Student: What surface of the target does this nanobody cover?

Tutor: It covers a patch of helices and adjoining loops on an antibiotic biosynthesis monooxygenase family protein from Rhodospirillales. Every structure and effect on binding we discuss comes from computation, not experiment.

Student: Here is the target: MAIARIWSCRADPKDPDAYPRHFRDKVLPELDTIPGFLGAMLMRRDLDGAIEYTVLTRWVSLDVIRRFTGRDVNAAVVHPDIAVALIDYDQTVTHSEIVEKVWSSR

And the starting nanobody: QVQLVESGGGLVQAGGSLRLSCAASESIFGDRTMGWFRQAPGPEREFVATISLRGSVTYYRNSVKGRFTISRDNAKNTVYLQMNNMKPEDTAVYYCAAVDGLFKTKAEDFDYWGQGTQVTVSS

Predicted complex (target, then binder):
Amino acid sequence: MAIARIWSCRADPKDPDAYPRHFRDKVLPELDTIPGFLGAMLMRRDLDGAIEYTVLTRWVSLDVIRRFTGRDVNAAVVHPDIAVALIDYDQTVTHSEIVEKVWSSR
Amino acid sequence: QVQLVESGGGLVQAGGSLRLSCAASESIFGDRTMGWFRQAPGPEREFVATISLRGSVTYYRNSVKGRFTISRDNAKNTVYLQMNNMKPEDTAVYYCAAVDGLFKTKAEDFDYWGQGTQVTVSS
């Protein structure tokens, strides 16, 4: 069963593209080098005074995720440069087994 | 026993340049974050630079930014530190290190370490 890893942050509305640009240019290319990374979704929700970004990544196993996280699989992986640009972010991350995945063309 | 081996240390005059190399076995190097740390007299190893698995993300200690460049050659299992415009405060033993996981910058997070190479900057 594939694993979902879910993490969220709150970005400054004055710089709404900082996190998506960081994810696309810096994080995703590194994820693509890890055998067993299955994909990602970057999602946005507007809050009062903040933009919430949520990243869902899909993986073949927890062991593969450790190539991304290191020893503590539950620790957030946040580059210092983007950390100072965010209002805050999840310090710990949850993982869920994907028991059903459905894509619909119609 | 698998090791990281630094080379390229030595004596250089202030304003000069030096390039450090760190050769790793394939089992340590592959798909790992690589980094450089340094230790002057005192108990702490000071973060210098890190480079991500693919090399697309680098991070530097502020005092070396713009002067030092970390790079990697994955075909040779080697990471480099190009040190330009060197200053006396850069004098230290320089250590190569490796770890699983992205964006690690603390010495306590790194699992594999070299023996170190002395760099001395004279005025």
């Amino acid at each position: 069963m594939a694993i979902a890893r879910i993490w969220s942050c709150r970005a400054d509305p004055k710089d709404p593209d900082a996190y998506p640009r960081h994810f696309r240019d810096k994080v995703l290319p590194e994820l693509d080098t890890i055998p067993g990374f299955l994909g990602a979704m970057l999602m946005r929700r507007d809050l009062d005074g903040a933009i919430e970004y949520t990243v869902l990544t899909r993986w073949v196993s927890l062991d593969v995720i450790r190539r991304f996280t290191g020893r503590d699989v539950n620790a957030a992986v946040v580059h210092p440069d983007i950390a100072v640009a965010l209002i805050d972010y999840d310090q710990t991350v949850t993982h869920s087994e994907i028991v059903e995945k459905v894509w619909s063309s119609r | 026993q698998v090791q990281l081996v630094e080379s390229g240390g030595g004596l250089v005059q202030a304003g000069g340049s030096l390039r450090l190399s760190c050769a790793a076995s394939e089992s340590i190097f592959g798909d790992r974050t690589m980094g450089w740390f340094r230790q002057a007299p005192g108990p702490e190893r000071e973060f210098v630079a890190t480079i991500s698995l693919r090399g697309s993300v680098t991070y530097y200690r502020n005092s070396v930014k713009g002067r030092f460049t970390i790079s990697r050659d994955n075909a040779k299992n080697t990471v480099y530190l190009q040190m330009n415009n060197m200053k006396p405060e850069d004098t230290a033993v320089y250590y190569c290190a490796a770890v699983d996981g992205l964006f690690k910058t603390k010495a306590e997070d790194f699992d594999y370490w070299g023996q170190g190479t002395q760099v001395t900057v004279s005025s």

How do they meet?

Tutor: Numbering runs sequentially along each chain, without an antibody scheme. The binder's CDR1 loop lies by target Arg67, CDR2 reaches target Glu30 and His79, and CDR3 follows target Arg67 to Arg71 and Val77 to His79. Each trial modifies the best design so far, the reference, and is compared with it.

Student: Is the first trial an upgrade, with glycine in place of the binder's Ser56, tyrosine in place of Asp109 and glutamine in place of Asp111?

Tutor: No, it is a large predicted downgrade. In the reference, Ser56 hydrogen-bonds to target Glu30, while Asp109's backbone and Asp111's charge engage target Arg71. The variant cannot be placed reliably, so its contacts are unknown and no single substitution takes the blame.

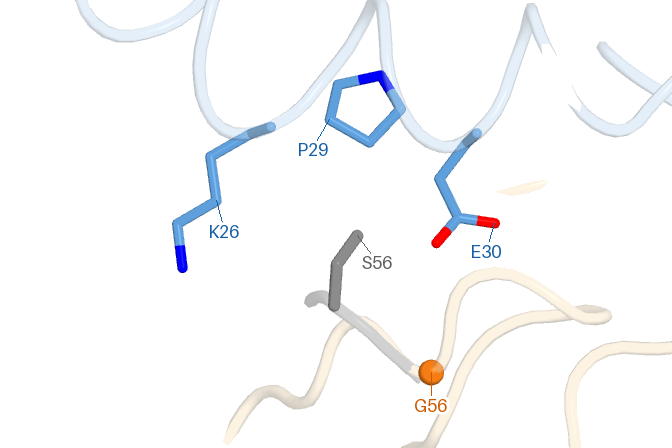
Glycine in place of Ser56, with the old residue gray, the new one orange, and target Lys26, Pro29 and Glu30 blue. In every panel, a dashed line is a polar contact in that particular model; the text counts only contacts that most of the models share.

Student: What is the impact of leucine in place of Tyr59, phenylalanine in place of Leu102 and glutamate in place of Asp109?

Tutor: Predicted binding strength increases, and all three enter the reference. Phe102 keeps leucine's contacts with target Glu30 and Phe68 and also reaches Leu31 and Ile34. Leu59 stays against target His79 and Pro80 but loses Asp81, and Glu109 retains the backbone hydrogen bond to target Arg71. Better filling of a hydrophobic pocket by Phe102 is plausible, though this trial does not isolate it.

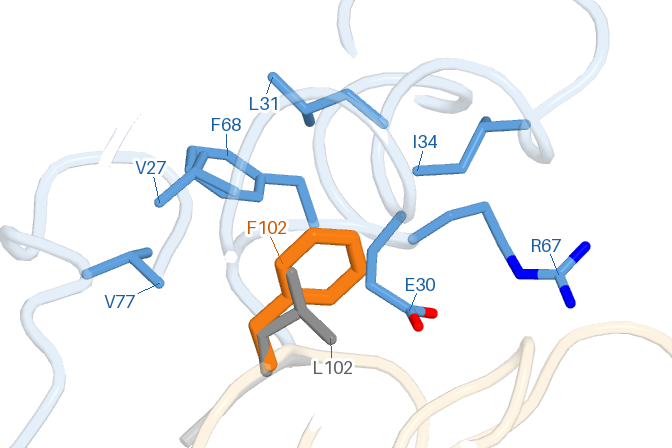
Phenylalanine in place of Leu102, among target Glu30, Leu31, Ile34 and Phe68.

Student: Would lysine in place of Arg54, alanine in place of Asp100 and leucine in place of Phe103 mature affinity?

Tutor: No, they sharply erode predicted affinity. Arg54 normally rests on target Glu30 and Thr33, Asp100 forms a salt bridge with target Arg67, and Phe103 lies against target Val77, Val78 and His79. Alanine cannot form that bridge, but without a trustworthy model of the complex, the cause stays open.

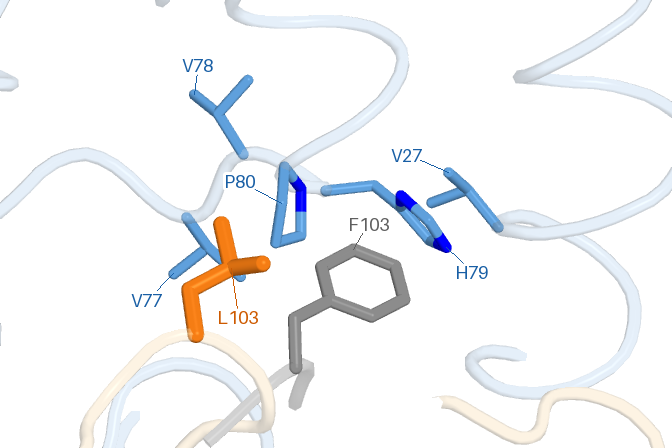
Leucine in place of Phe103, laid onto the reference pose near target Val77, Val78 and His79.

Student: Does the variant with aspartate in place of Phe110 and tyrosine in place of Asp111 enhance binding?

Tutor: No, it greatly reduces modelled binding. Phe110 only grazes target Arg71, whereas Asp111 pairs with its charge. No dependable bound arrangement emerges. Losing the salt bridge could matter, as could removing an aromatic ring that may support the loop.

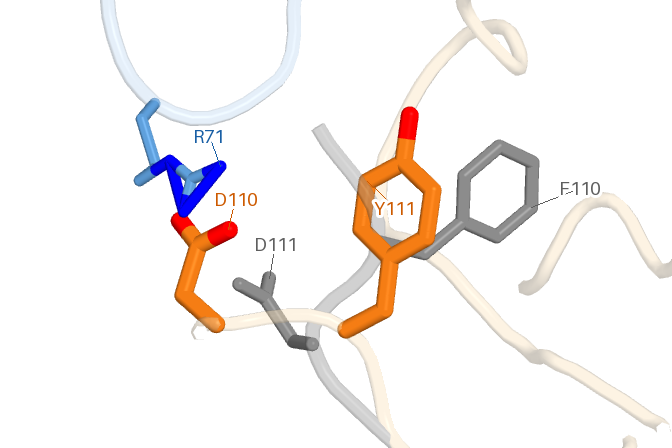
Aspartate in place of Phe110 and tyrosine in place of Asp111, laid onto the reference pose beside target Arg71.

Student: Up, down or flat: how does isoleucine in place of Ser56 affect binding?

Tutor: Up, by prediction, and Ile56 joins the reference. Serine's side-chain hydrogen bond to target Glu30 goes, but the backbone bond stays, and isoleucine settles against target Lys26, Pro29 and Glu30. Binder Gly55 also gains a backbone bond to that glutamate. Covering the helix's nonpolar atoms appears more useful than offering it a hydroxyl.

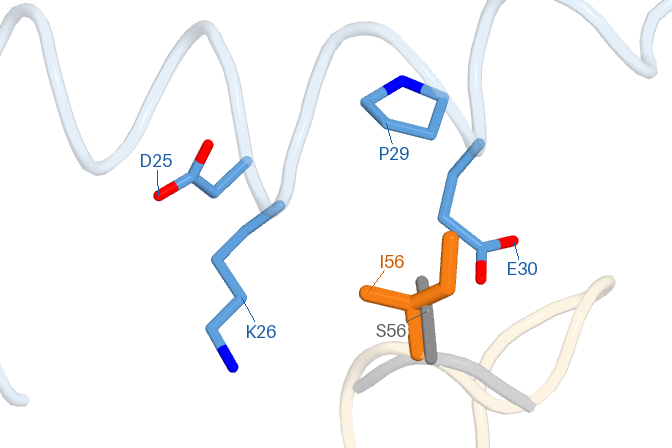
Isoleucine in place of Ser56, beside target Lys26, Pro29 and Glu30.

Student: Does the binder lose affinity with serine in place of Gly30 and tryptophan in place of Asp31?

Tutor: No, it gains predicted affinity, and both are carried forward. Binder position 30 only brushes target Arg67 either way. In the current reference, Asp31 merely skims target Thr33, Pro35 and Arg67, while Trp31 lies on Thr33 and Pro35 and hydrogen-bonds to the Thr33 backbone. Binder Leu53 also picks up target Ile34. The broad indole ring is the likelier contributor, though the substitutions come together.

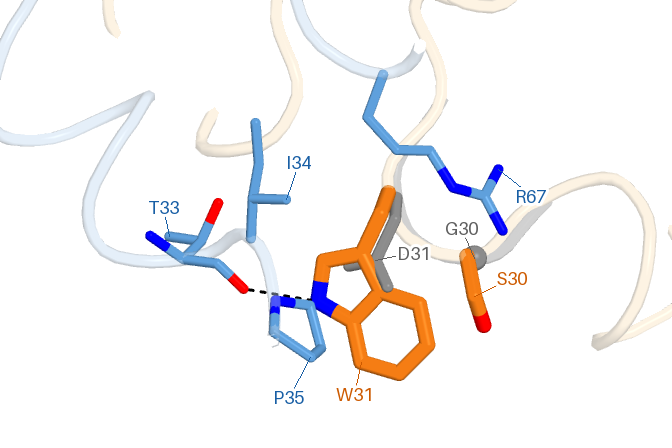
Tryptophan in place of Asp31 and serine in place of Gly30, near target Thr33, Pro35 and Arg67.

Student: Is serine in place of Ile56 an upgrade on this new reference?

Tutor: No, it is a predicted downgrade. Serine recovers its side-chain hydrogen bond to target Glu30 but gives up isoleucine's packing on the helix. Although binder Arg54 now reaches target Pro29, that apparently does not compensate.

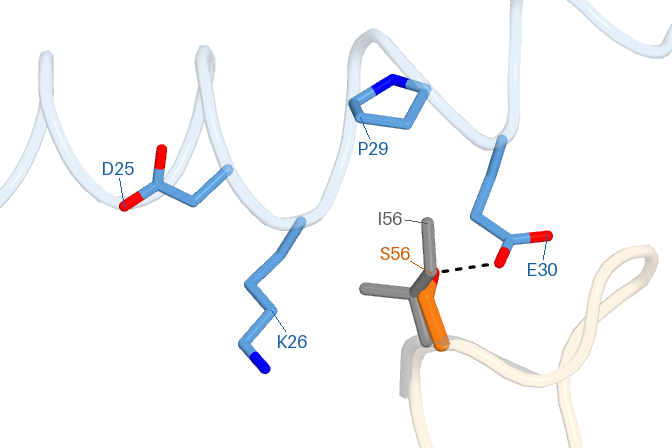
Serine in place of Ile56, beside target Lys26, Pro29 and Glu30.

Student: What happens to binding strength with phenylalanine in place of Trp31, serine in place of Ile56 and leucine in place of Phe102?

Tutor: It is expected to decrease. Phe31 still covers target Thr33 and Pro35 but has no ring nitrogen to donate a hydrogen bond. Ser56 loses the packing against target Lys26 and Pro29, and Leu102 falls short of target Leu31 and Ile34. Serine alone is already unfavorable, so the others' share is unclear.

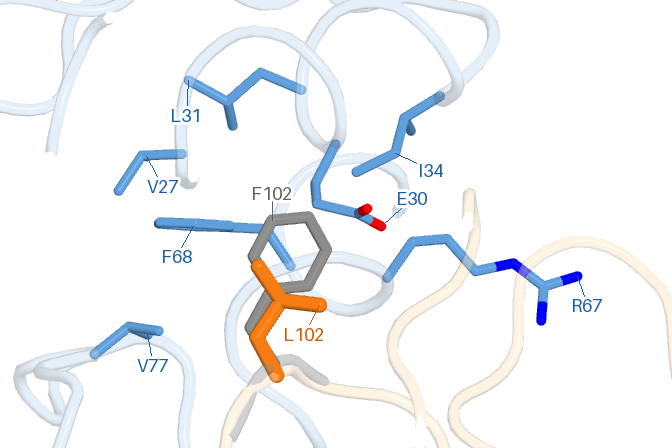
Leucine in place of Phe102, among target Leu31, Ile34 and Phe68.

Student: Would tyrosine in place of Gly55 count as affinity-maturing?

Tutor: No, computed affinity erodes severely. Gly55 hydrogen-bonds through its backbone to target Glu30, and the variant finds no convincing placement. Glycine permits turns that other residues strain to adopt, so tyrosine may distort CDR2 or simply lack room.

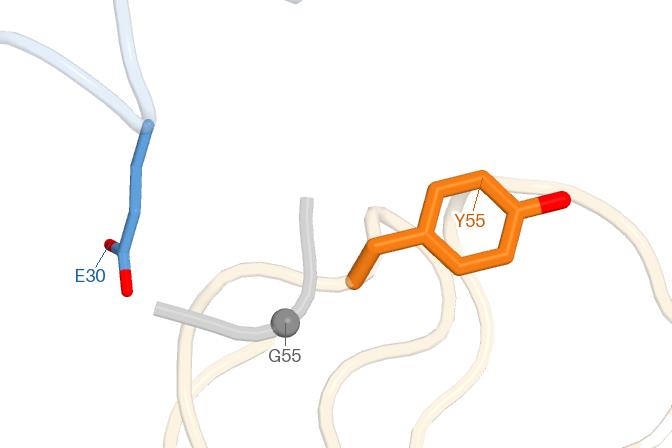
Tyrosine in place of Gly55, near target Glu30.

Student: Do leucine in place of Gly101, tyrosine in place of Phe102 and serine in place of Asp111 enhance binding?

Tutor: No, they reduce predicted binding heavily. Gly101 and Phe102 pair backbone to backbone with target Arg67 and Phe68, and Asp111 bridges to target Arg71. Any of these could be disturbed, but the modelled complex is too uncertain to say which.

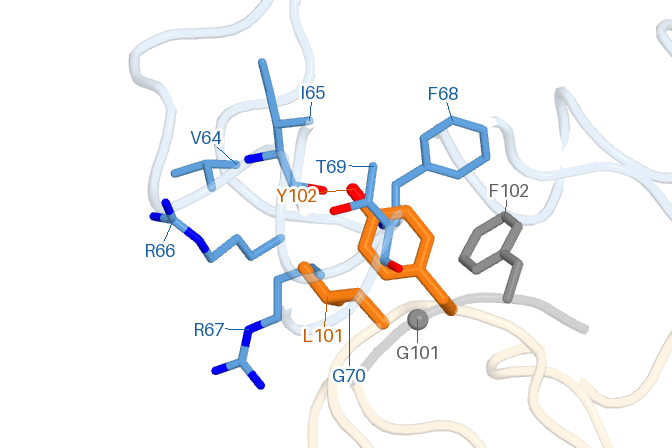
Tyrosine in place of Phe102 and leucine in place of Gly101, laid onto the reference pose along target Arg67, Phe68 and Thr69.

Student: Is binding up, down or flat with only leucine in place of Phe103?

Tutor: Far down, in the prediction. Leucine touches target Val77, Val78 and His79 just as phenylalanine does, so the local contacts do not explain it. Elsewhere, binder Phe102 loses target Leu31, and Glu109 loses its bond to target Arg71. Perhaps the larger ring helps seat the whole loop.

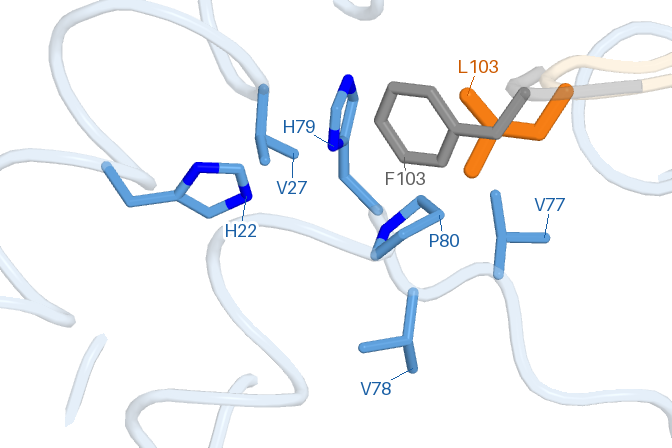
Leucine in place of Phe103, beside target Val77, Val78 and His79.

Student: Is affinity lost with phenylalanine in place of Leu53 and tyrosine in place of Phe102?

Tutor: Yes, the predicted loss is large. Phe53 gives up leucine's backbone bond to target Glu30 and its contact with Ile34. Tyr102 hydrogen-bonds to target Glu30 but leaves Leu31 and Ile34. Both withdraw from the same nonpolar patch, so either could be responsible.

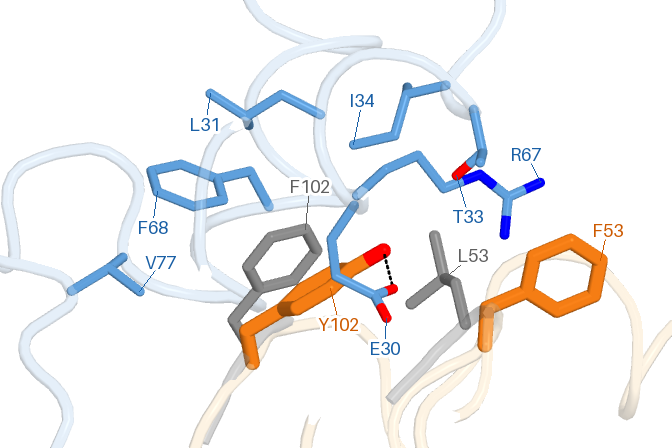
Tyrosine in place of Phe102 and phenylalanine in place of Leu53, near target Glu30, Leu31 and Ile34.

Student: Is it an upgrade to put phenylalanine in place of Trp31, threonine in place of Ile56 and tyrosine in place of Leu59?

Tutor: No, it is a steep downgrade in modelled binding. Phe31 loses the hydrogen bond to target Thr33, and Thr56 trades helix packing for a side-chain bond to target Glu30. Tyr59 adds a bond to target His79, but binder Glu108 and Glu109 let go of target Arg71. The new polar contacts seem insufficient to offset the losses.

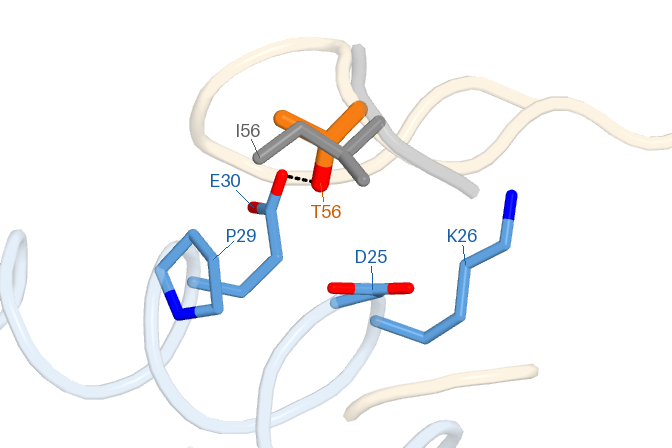
Threonine in place of Ile56, beside target Lys26, Pro29 and Glu30.

Student: What impact does tyrosine in place of Phe102 have by itself?

Tutor: Computed binding strength decreases greatly. The added hydroxyl bonds to target Glu30, while the ring loses target Leu31 and Ile34. Binder Leu53 also parts from Ile34, and Gly55 loses its bond to Glu30. This suggests that the pocket accommodates a polar tip poorly, and that the disturbance spreads to CDR2.

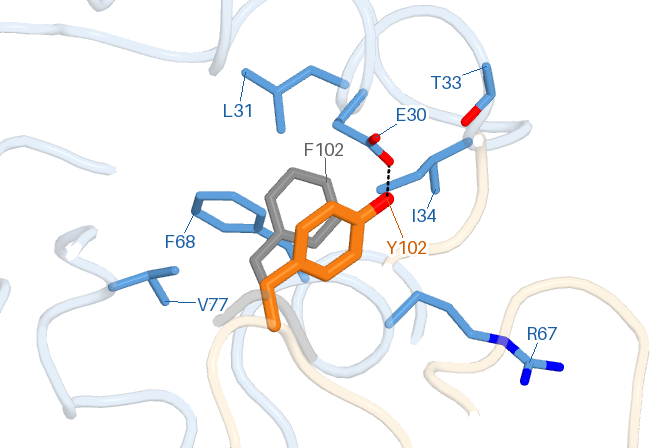
Tyrosine in place of Phe102, among target Glu30, Leu31, Ile34 and Phe68.

Student: Would isoleucine in place of Gly101 mature affinity?

Tutor: No, it erodes predicted affinity drastically. Gly101 sits close enough to target Arg67 for their backbones to hydrogen-bond. The variant has no credible bound structure to inspect, but a branched side chain probably obstructs that approach, which also fits the trial containing leucine here.

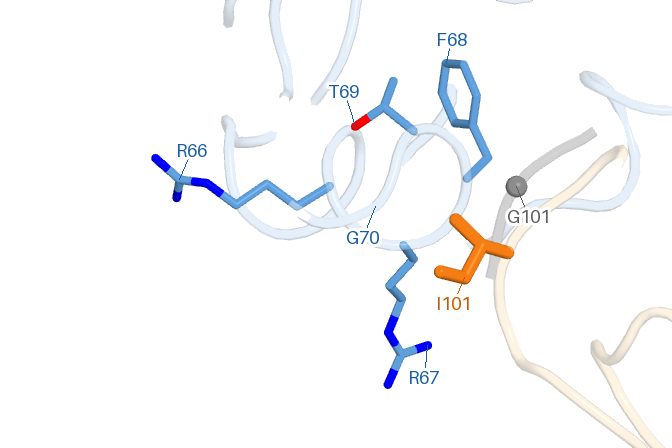
Isoleucine in place of Gly101, along target Arg67, Phe68 and Thr69.

Student: Does lysine in place of Leu53 enhance binding?

Tutor: No, it is expected to reduce binding. Lysine keeps the backbone bond to target Glu30 but rests on target Thr33 instead of Ile34. A flexible, charged side chain presumably suits this hydrophobic spot less well than leucine.

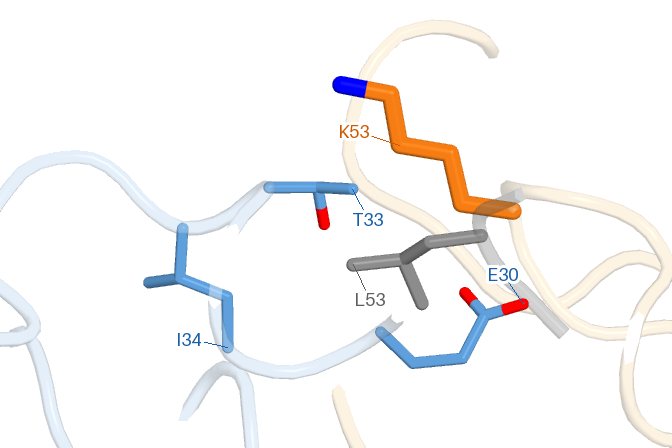
Lysine in place of Leu53, near target Glu30, Thr33 and Ile34.

Student: Up, down or flat for asparagine in place of Arg32 with glutamine in place of Asp111?

Tutor: Predicted binding goes far down. Asn32 removes a positive charge near target Arg67 and bonds to its backbone, but Gln111 makes no lasting contact where aspartate bridges to target Arg71. Binder Glu108 also loses Arg71, while Trp31 and Leu53 lose packing on target Thr33 and Ile34, respectively. Every trial replacing Asp111 fares much worse, which implicates the salt bridge, though none changes it alone.

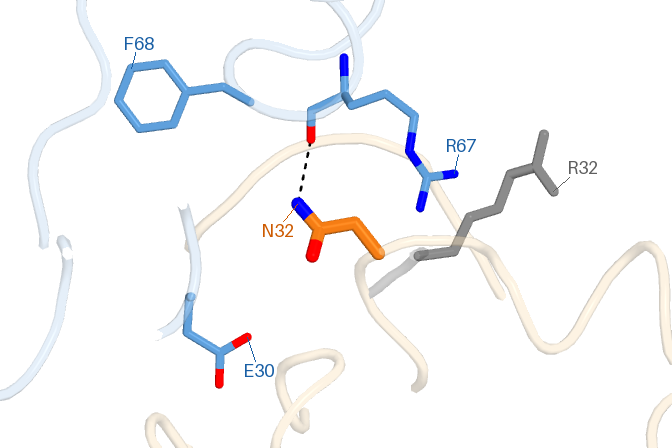
Asparagine in place of Arg32, near target Glu30, Arg67 and Phe68.

Student: Does the variant with aspartate in place of Trp31, tyrosine in place of Leu59 and leucine in place of Phe102 lose affinity?

Tutor: Yes, much predicted affinity is lost on restoring these starting residues. Asp31 makes a backbone bond to target Arg67 but abandons Thr33 and Pro35. Tyr59 regains target Asp81, while Leu102 no longer reaches target Leu31 and Ile34. Reduced nonpolar coverage is a reasonable explanation for the combined result.

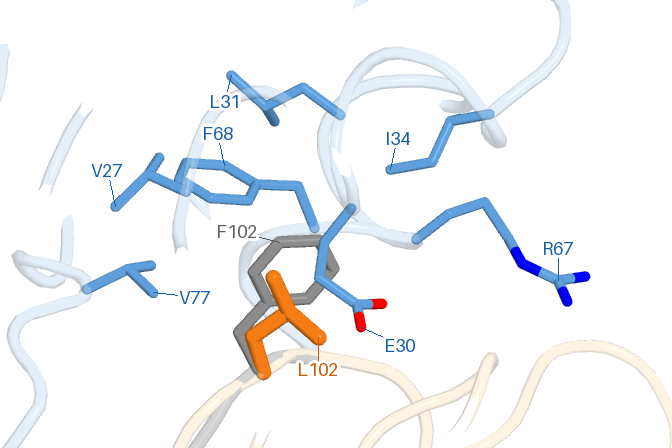
Leucine in place of Phe102, among target Leu31, Ile34 and Phe68.

Student: Which design is best overall?

Tutor: The reference carrying Ser30, Trp31, Ile56, Leu59, Phe102 and Glu109. Its interface is confidently modelled, and it is predicted to bind far better than the start. Its sequence is: QVQLVESGGGLVQAGGSLRLSCAASESIFSWRTMGWFRQAPGPEREFVATISLRGIVTLYRNSVKGRFTISRDNAKNTVYLQMNNMKPEDTAVYYCAAVDGFFKTKAEEFDYWGQGTQVTVSS

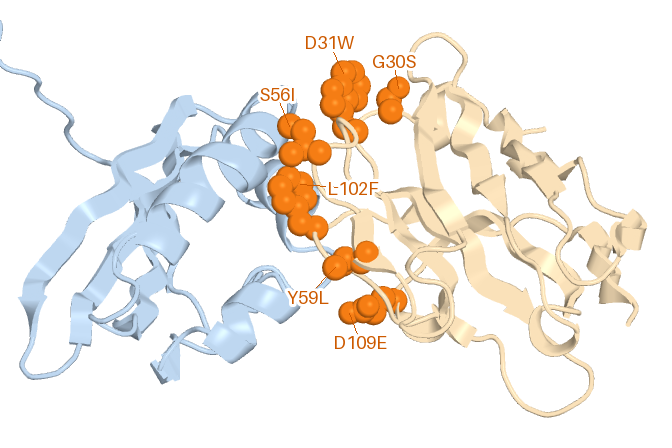
The final complex, with the target pale blue, the binder pale orange and side chains that differ from the start as orange spheres.

Student: So what does this target want from a binder?

Tutor: The predictions favor nonpolar coverage around a network of backbone hydrogen bonds. On the binder, that means phenylalanine at 102 against target Leu31, Ile34 and Phe68, and another at 103 against target Val77 to His79. They also favor isoleucine at 56 on the helix, leucine at 53 beside target Ile34, and probably tryptophan at 31 over target Thr33 and Pro35.

Glycine is preferred at binder positions 55 and 101, where the backbone meets target Glu30 and Arg67. Aspartates at 100 and 111 complement target Arg67 and Arg71, though that evidence comes from combined substitutions. Binder Ser30, Leu59 and Glu109 have no separately established benefit.

The predictions disfavor bulk at those glycines, leucine at 103, lysine at 53, and trading nonpolar packing at 56 or 102 for a hydroxyl's hydrogen bond to target Glu30.